Q: What surface does this antibody Fv cover on its target, a bacterial VapC family toxin from a type II toxin-antitoxin system?

The target sequence is: MNLLLDTHALIWFLEGDDSLSVAAKEHIENPENINFVSVATFWEIAIKVSLNKLTMQMALHDFKQTIWENGLEVLPISIEHALFVSQLPFHHRDPFDRILIAQATIDNMAIVSRDKAMQFYNVKTVW

The starting heavy and light chains are: VH: EVTLKESGPALVKPTQTLTLTCTFSGFSRHIVYLRGGWIRQPPGKALEWLANIYSLDQKNYNPSLKNRLTISKDTSKNQVVLTMTNMDPVDTATYYCARAIRRLFGVWGQGTMVTVSS VL: DIQMTQSPSSLSASVGDRVTITCLASEDISNRLAWYQQKPGKAPKLLIYAASDLQSGVPSRFSGSGSGTDYTLTISSLQPEDFATYYCQQAYSSSVTFGGGTKVEIK

Predicted starting complex, target first:
């Protein structure tokens, strides 16, 4: 199964934080699953750091290595992903969540997210 | 920085069971899950994968050795353990443990030489 | 099992030479390929993952390329510390397999 982690799921996974649900941890830790982190998630983190809304202990280039060392893969954003956002109803207004929904729909992935608004889209969610 | 160290006997008699322990240390805030594997190398020969174990206790074994191998872990001690039954002189090799990153091996122990001889 | 055929089995080269090592998989492994360096008496060291991505701390003279079944490790300008044995490994299957190794020796 291909999993796409949202920003909170990613941070909680990397930190071993108990806010990550048991079901999410079980899916992420299953070696038959492939875990993806969108380029959009890196962009969101970079914006929050630049606005002093998130403090990072590592440089952004070290973040890619940390993703790798935890068995996660980076998912690029295609033109098809970006254009698909225009077809999404406004159950969500956050552009970062909307691109994740588009990517998961186009690439047939399950989203790992606590956000219940995800269930209003035609995507599989894990929490 | 994560480091690994193998421990176990250097000499085993034919037909005996080998038990090797790999101890992980130096876990960081962003490397918290115990995932390991074992790889061996006979003197002067290529690397041969033996087994992997993941954080949810999922296990994969080299199919040609599967009925001789058992891999386990003790998360409380940060240890991964390999047991190999019915040892033979052809099993003489250096045995490495490694931290698994999915199916790759990012960090290796120094290895332990195991000689199988009467 | 996915068989990994590595060539050549050995080669001799001089410092400054461009060295190319080939790894062939028995089936498409979708860039799930790693390269390792092993010096005598030492553990292997991961150089490259995902066919072309450089592990942290590996010099930029190392590069990986290829797709499907055909993969290549290139050392652009061989250094004295690069004389070692190199292994490829597929990570596509849960049954991990290594190539037979390529020994790079001083000419």
């Amino acid at each position: 199964m291909n999993l796409l982690l949202d920003t909170h799921a990613l941070i909680w996974f990397l930190e071993g934080d108990d806010s990550l649900s048991v079901a999410a941890k079980e899916h992420i830790e299953n070696p038959e699953n492939i875990n993806f982190v969108s380029v959009a998630t890196f962009w969101e983190i970079a914006i929050k750091v630049s606005l002093n809304k998130l403090t990072m202990q590592m440089a952004l280039h070290d973040f890619k290595q940390t993703i790798w060392e935890n068995g996660l893969e980076v998912l690029p954003i295609s033109i098809e992903h970006a254009l698909f956002v225009s077809q999404l109803p406004f159950h969500h207004r956050d552009p970062f969540d909307r691109i994740l929904i588009a990517q998961a729909t186009i690439d047939n992935m399950a989203i790992v997210s606590r956000d219940k608004a995800m269930q209003f889209y035609n995507v599989k969610t894990v929490w | 920085e994560v480091t690994l160290k193998e421990s176990g006997p250097a000499l085993v008699k034919p037909t005996q069971t080998l038990t090797l322990t790999c101890t992980f240390s130096g876990f960081s805030r962003h490397i918290v899950y115990l995932r390991g594997g074992w790889i061996r190398q006979p003197p002067g020969k290529a690397l041969e994968w033996l087994a992997n174990i993941y954080s949810l206790d999922q296990k994969n074994y080299n199919p040609s050795l599967k009925n001789r191998l058992t891999i386990s872990k003790d998360t409380s001690k940060n240890q991964v353990v390999l047991t190999m039954t019915n040892m033979d002189p052809v099993d003489t090799a250096t045995y490495y443990c490694a931290r698994a990153i999915r199916r790759l091996f990012g960090v290796w122990g120094q290895g332990t030489m195991v000689t199988v001889s009467s | 099992d996915i068989q990994m055929t590595q060539s050549p089995s050995s080669l001799s080269a001089s410092v400054g030479d461009r060295v190319t090592i080939t790894c062939l998989a028995s089936e498409d492994i979708s860039n799930r390929l790693a390269w390792y360096q092993q010096k005598p008496g030492k553990a292997p060291k991961l150089l490259i993952y995902a066919a072309s991505d450089l592990q942290s701390g590996v010099p930029s003279r190392f590069s990986g390329s290829g797709s499907g079944t055909d993969y290549t490790l290139t050392i652009s300008s061989l250094q004295p510390e690069d004389f070692a044995t190199y292994y490829c490994q597929q990570a596509y299957s849960s049954s991990v397999t290594f190539g037979g190794g390529t020994k790079v020796e001083i000419k």

A: It covers helices bearing Phe13, Glu29, Trp68 and Glu69, along with the loop around Pro31. The structures and binding effects are all computed, not measured, and may be mistaken. Binder residues are labelled heavy or light and numbered sequentially along each chain; the others belong to the target.

Q: The first round puts phenylalanine in place of heavy Tyr54 and threonine in place of light Asp53. Does that weaken predicted binding?

A: Yes, greatly. Heavy Tyr54 rests against Pro31, while light Asp53 only grazes Lys64. The variant cannot be placed reliably on the target, so its contacts are unknown and neither edit can be singled out. The start remains the parent sequence.

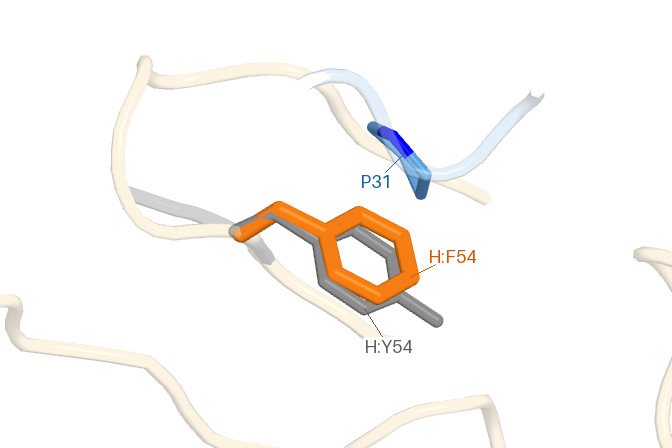
Phenylalanine in place of heavy Tyr54 near target Pro31, laid onto the earlier pose, with the old side chain gray, the new one orange and target residues blue. Dashes in these pictures mark polar contacts in a single prediction; a bond that most other predictions lack is treated as absent in the text.

Q: Is isoleucine in place of heavy Leu56, with tyrosine in place of heavy Asn60, expected to enhance or reduce affinity?

A: It is expected to enhance it. Isoleucine keeps leucine's contacts with Glu26 and Glu29 and adds Asn30. Heavy Asn60 has no lasting contact, whereas tyrosine reaches Pro31, and aromatic rings often sit well against proline. This round alone cannot divide the credit. Both edits enter the parent sequence.

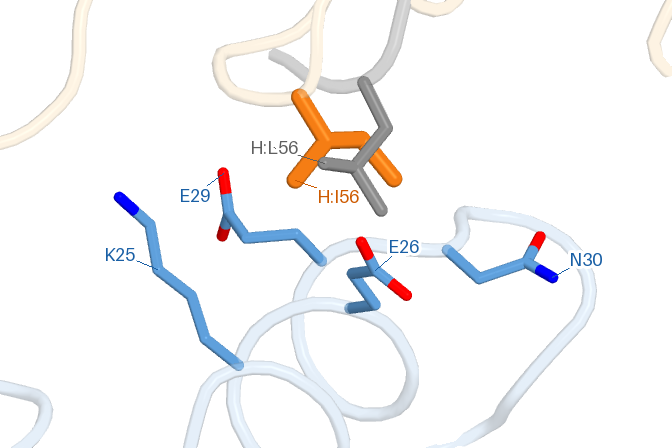
Isoleucine in place of heavy Leu56, with target Lys25, Glu26, Glu29 and Asn30.

Q: With lysine in place of heavy Tyr33 and tyrosine in place of heavy Arg102, does the binder hold on any differently?

A: Yes, it is predicted to lose much of its hold. Heavy Tyr33 hydrogen-bonds to the backbone of Phe13, and heavy Arg102 to that of Pro31 and Asn33. Losing either anchor could matter, but the variant has no dependable pose to inspect.

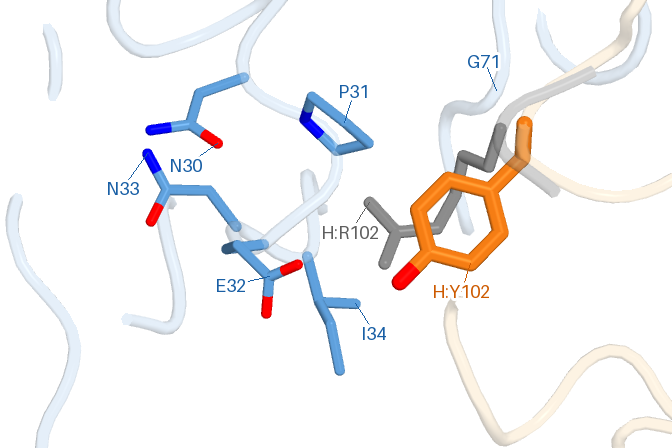
Tyrosine in place of heavy Arg102, with target Pro31, Asn33, Ile34 and Gly71.

Q: Does leucine in place of light Arg32 weaken binding?

A: No, predicted binding looks unaffected. Arginine lies against Ile34 and forms a salt bridge with Glu73, and leucine keeps neither contact. That bridge may gain little over leaving both charges in water. The parent sequence keeps arginine.

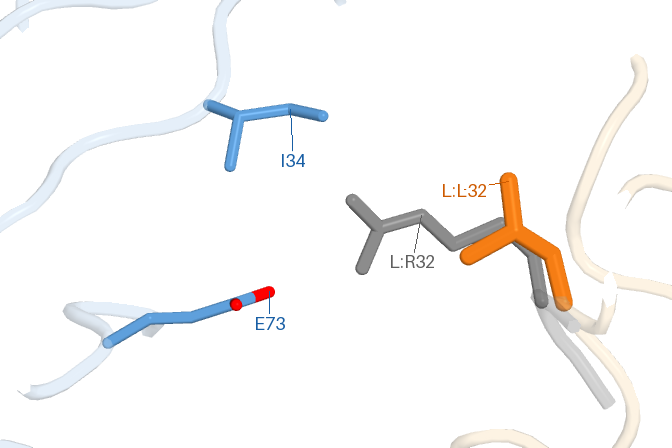
Leucine in place of light Arg32, with target Ile34 and Glu73.

Q: Should leucine in place of heavy Tyr33, with tyrosine in place of heavy Ser55, raise or lower affinity?

A: It is expected to lower it sharply, and no trustworthy pose emerges. Leucine cannot reproduce the tyrosine's hydrogen bond to Phe13, and a bulky ring may fit poorly where the small serine bonds to Glu29. Either edit could be responsible.

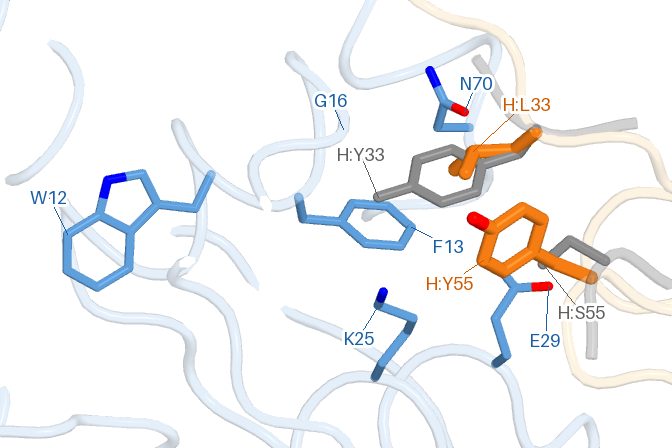
Leucine in place of heavy Tyr33 and tyrosine in place of heavy Ser55, with target Phe13, Lys25 and Glu29.

Q: If we swap in lysine in place of heavy Tyr54 and histidine in place of heavy Ile101, does the hold change?

A: Yes, the modelled hold is far weaker. In the parent sequence, heavy Tyr54 meets Pro31 and heavy Ile101 nestles against Trp68 and Glu69. More polar replacements may suit this packing poorly, though the variant's placement is too uncertain to tell.

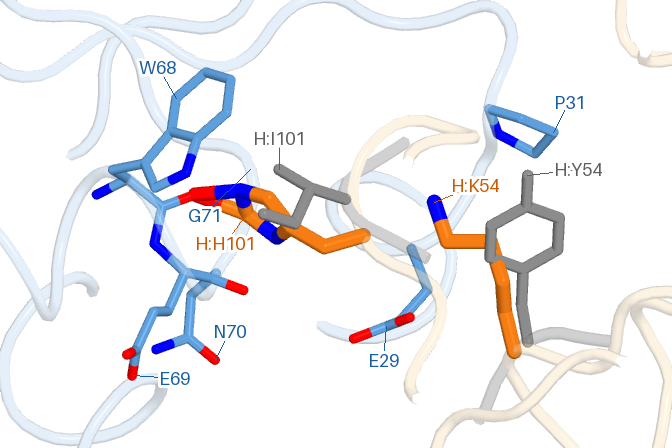
Histidine in place of heavy Ile101 and lysine in place of heavy Tyr54, with target Pro31, Trp68 and Glu69.

Q: Does phenylalanine in place of heavy Tyr33, on its own, weaken binding?

A: Yes, the predicted loss is large. Tyrosine contacts Phe13, Lys25 and Glu29, and its hydroxyl bonds to the Phe13 backbone. Phenylalanine lacks only that hydroxyl, so the bond probably matters, although there is no reliable pose to confirm it.

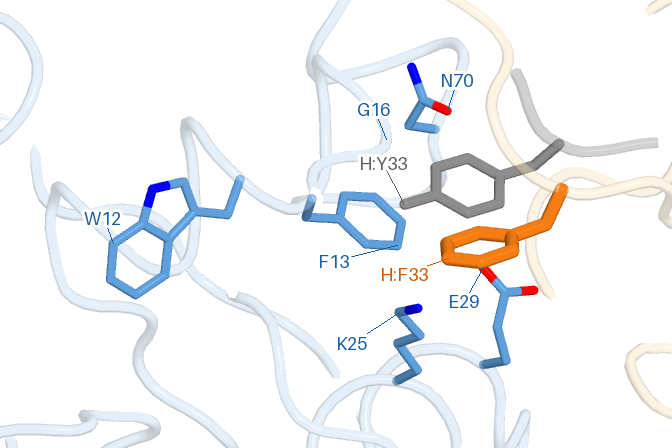
Phenylalanine in place of heavy Tyr33, with target Phe13, Lys25 and Glu29.

Q: Is tyrosine in place of heavy Ser55, with asparagine in place of heavy Gln58, likely to enhance or reduce affinity?

A: It is expected to reduce it greatly. Tyrosine leans on Lys25 and Glu29 but gives up serine's hydrogen bond to Glu29. Heavy position 58 only brushes the target before and after. That makes the serine edit the likelier cause, without isolating it.

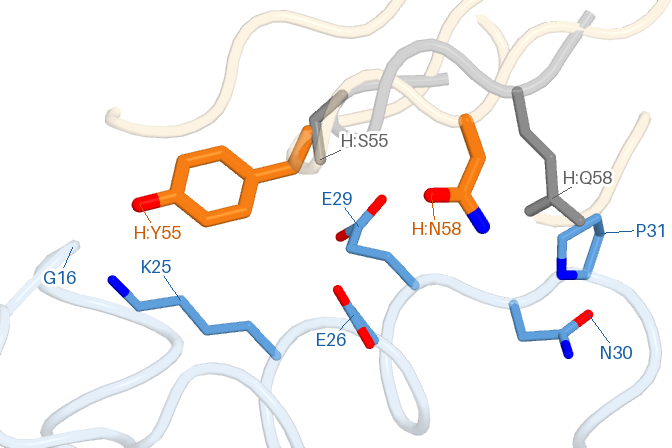
Tyrosine in place of heavy Ser55 and asparagine in place of heavy Gln58, with target Lys25, Glu29, Asn30 and Pro31.

Q: With proline in place of heavy Val32 and phenylalanine in place of heavy Tyr33, is the grip any different?

A: Yes, the computed grip is much poorer. Proline touches Leu14 where valine touches Gly16. Phenylalanine retains the ring contacts but loses the bond to Phe13, and new contacts from heavy Gln58 and heavy Arg103 do not compensate. This again suggests that the hydroxyl matters; proline's own effect is unresolved.

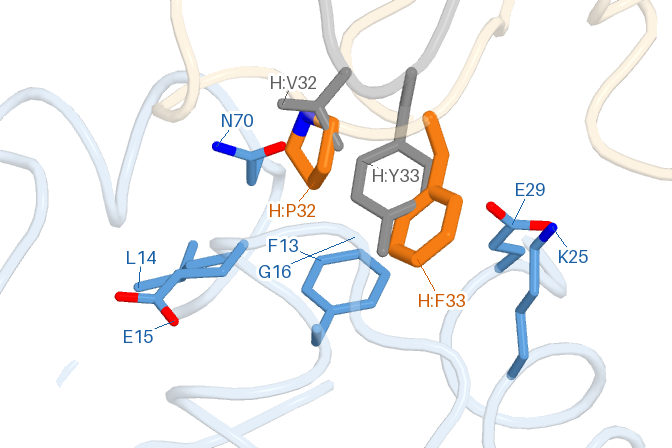
Phenylalanine in place of heavy Tyr33 and proline in place of heavy Val32, with target Phe13, Leu14, Gly16, Lys25 and Glu29.

Q: Does leucine in place of heavy Arg103 weaken binding?

A: No, it is predicted to strengthen it. A salt bridge with Glu32 gives way to nonpolar contact with Pro31, which plausibly shields the proline ring from water. Elsewhere, heavy Arg29 gains a salt bridge with Glu69, heavy Arg99 settles against Glu69, and heavy Ile56 reaches Lys25, so the benefit may be partly indirect. The edit joins the parent sequence.

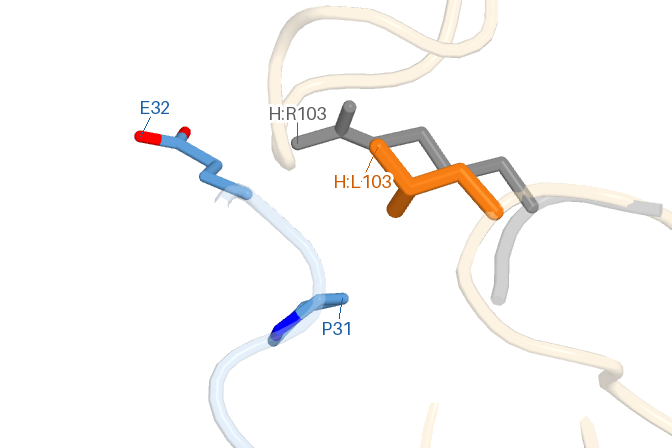
Leucine in place of heavy Arg103, with target Pro31 and Glu32.

Q: Is leucine in place of heavy Ile56, restoring the starting residue, expected to enhance or reduce affinity?

A: It is expected to enhance it, and is carried forward. Leucine keeps Lys25 and Glu26 but lets go of Glu29, while heavy Arg102 trades hydrogen bonds to the Ile28 and Asn30 backbone for bonding to that of Pro31. These contacts do not clearly explain the gain. The result does suggest that heavy Tyr60 drives the earlier paired improvement.

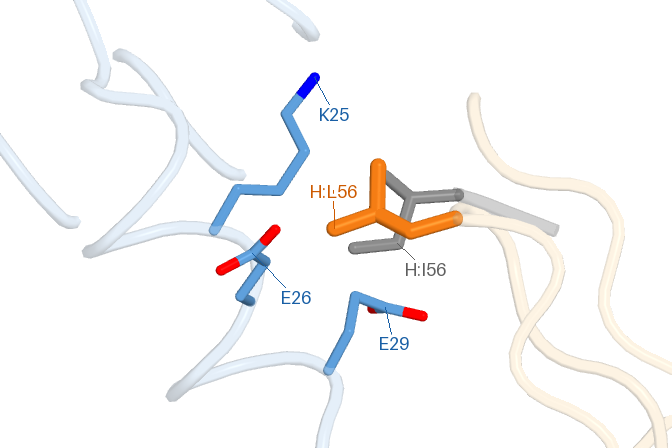
Leucine in place of heavy Ile56, with target Lys25, Glu26 and Glu29.

Q: If we put lysine in place of heavy Tyr54 and serine in place of heavy Arg99, does the binder hold differently?

A: Yes, its predicted hold drops steeply. The edits remove both the ring beside Pro31 and the charge paired with Glu69. The variant's position on the target is uncertain, and their effects cannot be separated.

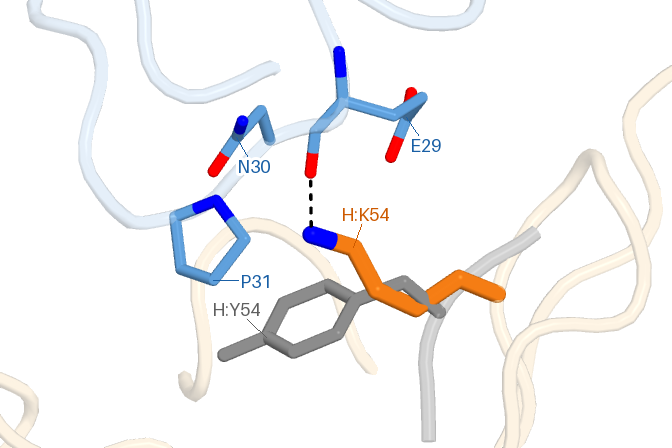
Lysine in place of heavy Tyr54, with target Glu29, Asn30 and Pro31.

Q: Does arginine in place of heavy His30, with asparagine in place of heavy Ser55, weaken binding?

A: No, modelled binding is about the same. The histidine has no persistent contact here, while arginine hydrogen-bonds to Gln57 and the Glu15 backbone. Asparagine keeps the backbone bond to Glu29 but loses serine's side-chain bond, and heavy Arg102 loses its bond to Asn33. Gains and losses may cancel. Neither edit is kept.

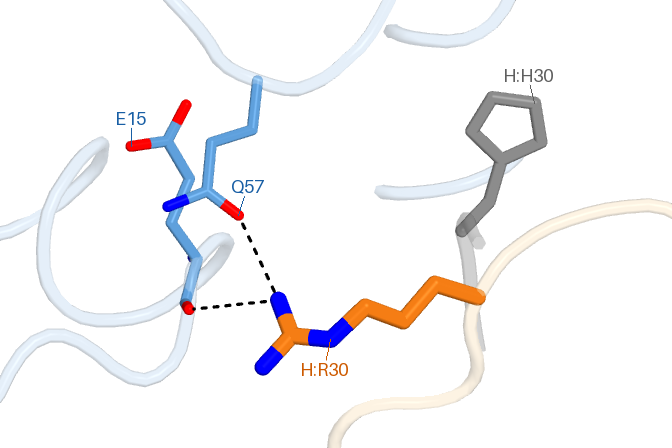
Arginine in place of heavy His30, with target Glu15 and Gln57 and the old binder laid onto the new pose.

Q: Should phenylalanine in place of heavy Arg29 enhance or reduce affinity?

A: It is expected to do neither. In the current parent sequence, arginine only skims Asp62, while phenylalanine lies against Gln65. That contact may be too peripheral to matter, and arginine stays.

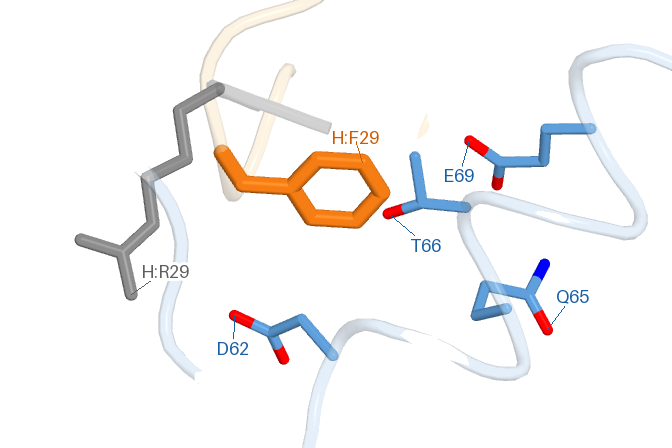
Phenylalanine in place of heavy Arg29, with target Asp62, Gln65, Thr66 and Glu69 and the old binder laid onto the new pose.

Q: With leucine in place of heavy Arg35, does the hold change?

A: Yes, it is predicted to be far weaker. Arginine forms a salt bridge with Glu29 and a hydrogen bond with Asn70; the shorter, uncharged leucine makes no stable contact. Heavy His30 and heavy Gln58 pick up hydrogen bonds to those residues, but apparently cannot replace the charged anchor.

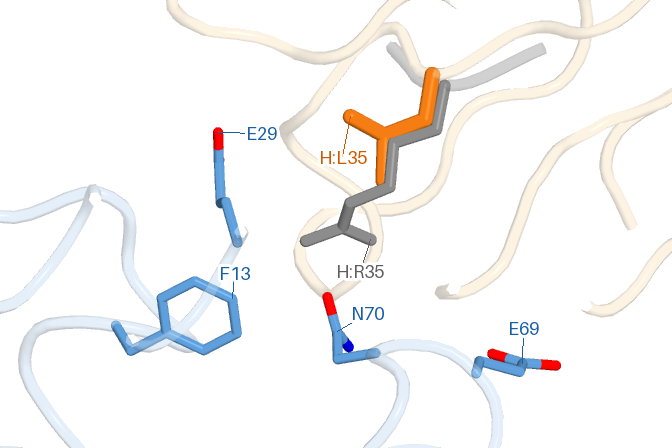
Leucine in place of heavy Arg35, with target Phe13, Glu29, Glu69 and Asn70.

Q: Does asparagine in place of light Ser94 weaken binding?

A: Yes, predicted binding falls. Serine sits against Glu32 and bonds to it through both backbone and side chain. Asparagine keeps only side-chain bonding, and heavy Arg102 loses its bond to Asn33. The larger residue may disturb a close fit, and serine stays.

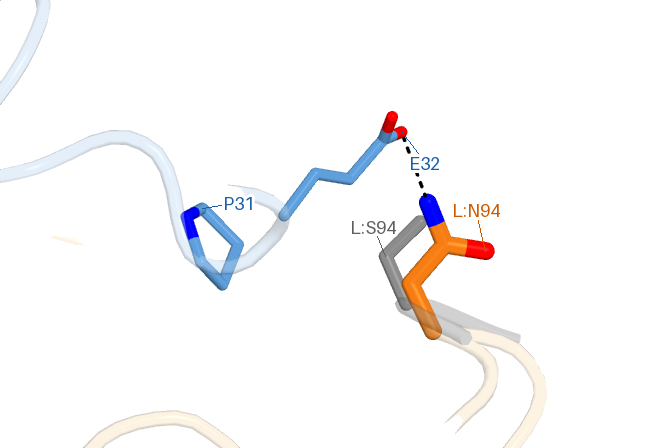
Asparagine in place of light Ser94, with target Pro31 and Glu32.

Q: Which variant ranks highest overall?

A: The one with tyrosine in place of heavy Asn60 and leucine in place of heavy Arg103, with heavy Leu56 as at the start. It is predicted to bind far better than the starting design, and its interface is modelled with confidence.

Its sequence is: VH: EVTLKESGPALVKPTQTLTLTCTFSGFSRHIVYLRGGWIRQPPGKALEWLANIYSLDQKYYNPSLKNRLTISKDTSKNQVVLTMTNMDPVDTATYYCARAIRLLFGVWGQGTMVTVSS VL: DIQMTQSPSSLSASVGDRVTITCLASEDISNRLAWYQQKPGKAPKLLIYAASDLQSGVPSRFSGSGSGTDYTLTISSLQPEDFATYYCQQAYSSSVTFGGGTKVEIK

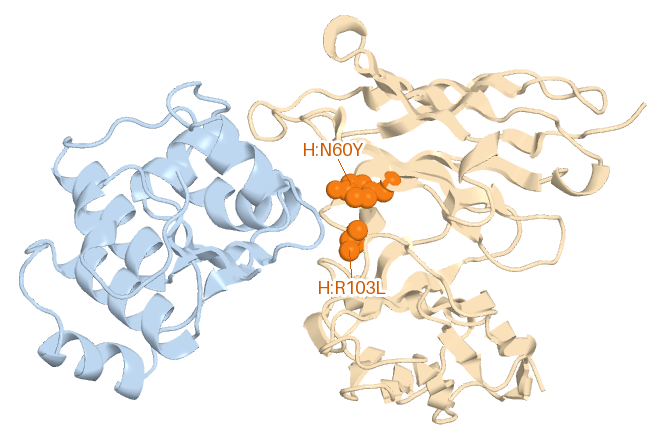
The final complex, with the target pale blue, the binder pale orange and side chains that differ from the start as orange spheres.

Q: What does this target want from a binder?

A: The predictions favor aromatic and nonpolar side chains around Pro31, supplied by heavy Tyr54, Tyr60 and Leu103, and leucine over isoleucine at heavy position 56. Single edits support precise polar anchors: heavy Tyr33 with its hydroxyl on the Phe13 backbone, heavy Arg35 on Glu29 and Asn70, and the small light Ser94 on Glu32.

Paired edits suggest, less firmly, keeping the ring of heavy Tyr54, a compact polar residue at heavy position 55, heavy Arg99 against Glu69, heavy Ile101 against Trp68 and heavy Arg102 along the loop backbone. Light Arg32 and heavy Arg29 tolerate the replacements tried. The predictions argue against stripping the anchors of their polar groups, or adding bulk where a serine bonds to a target glutamate.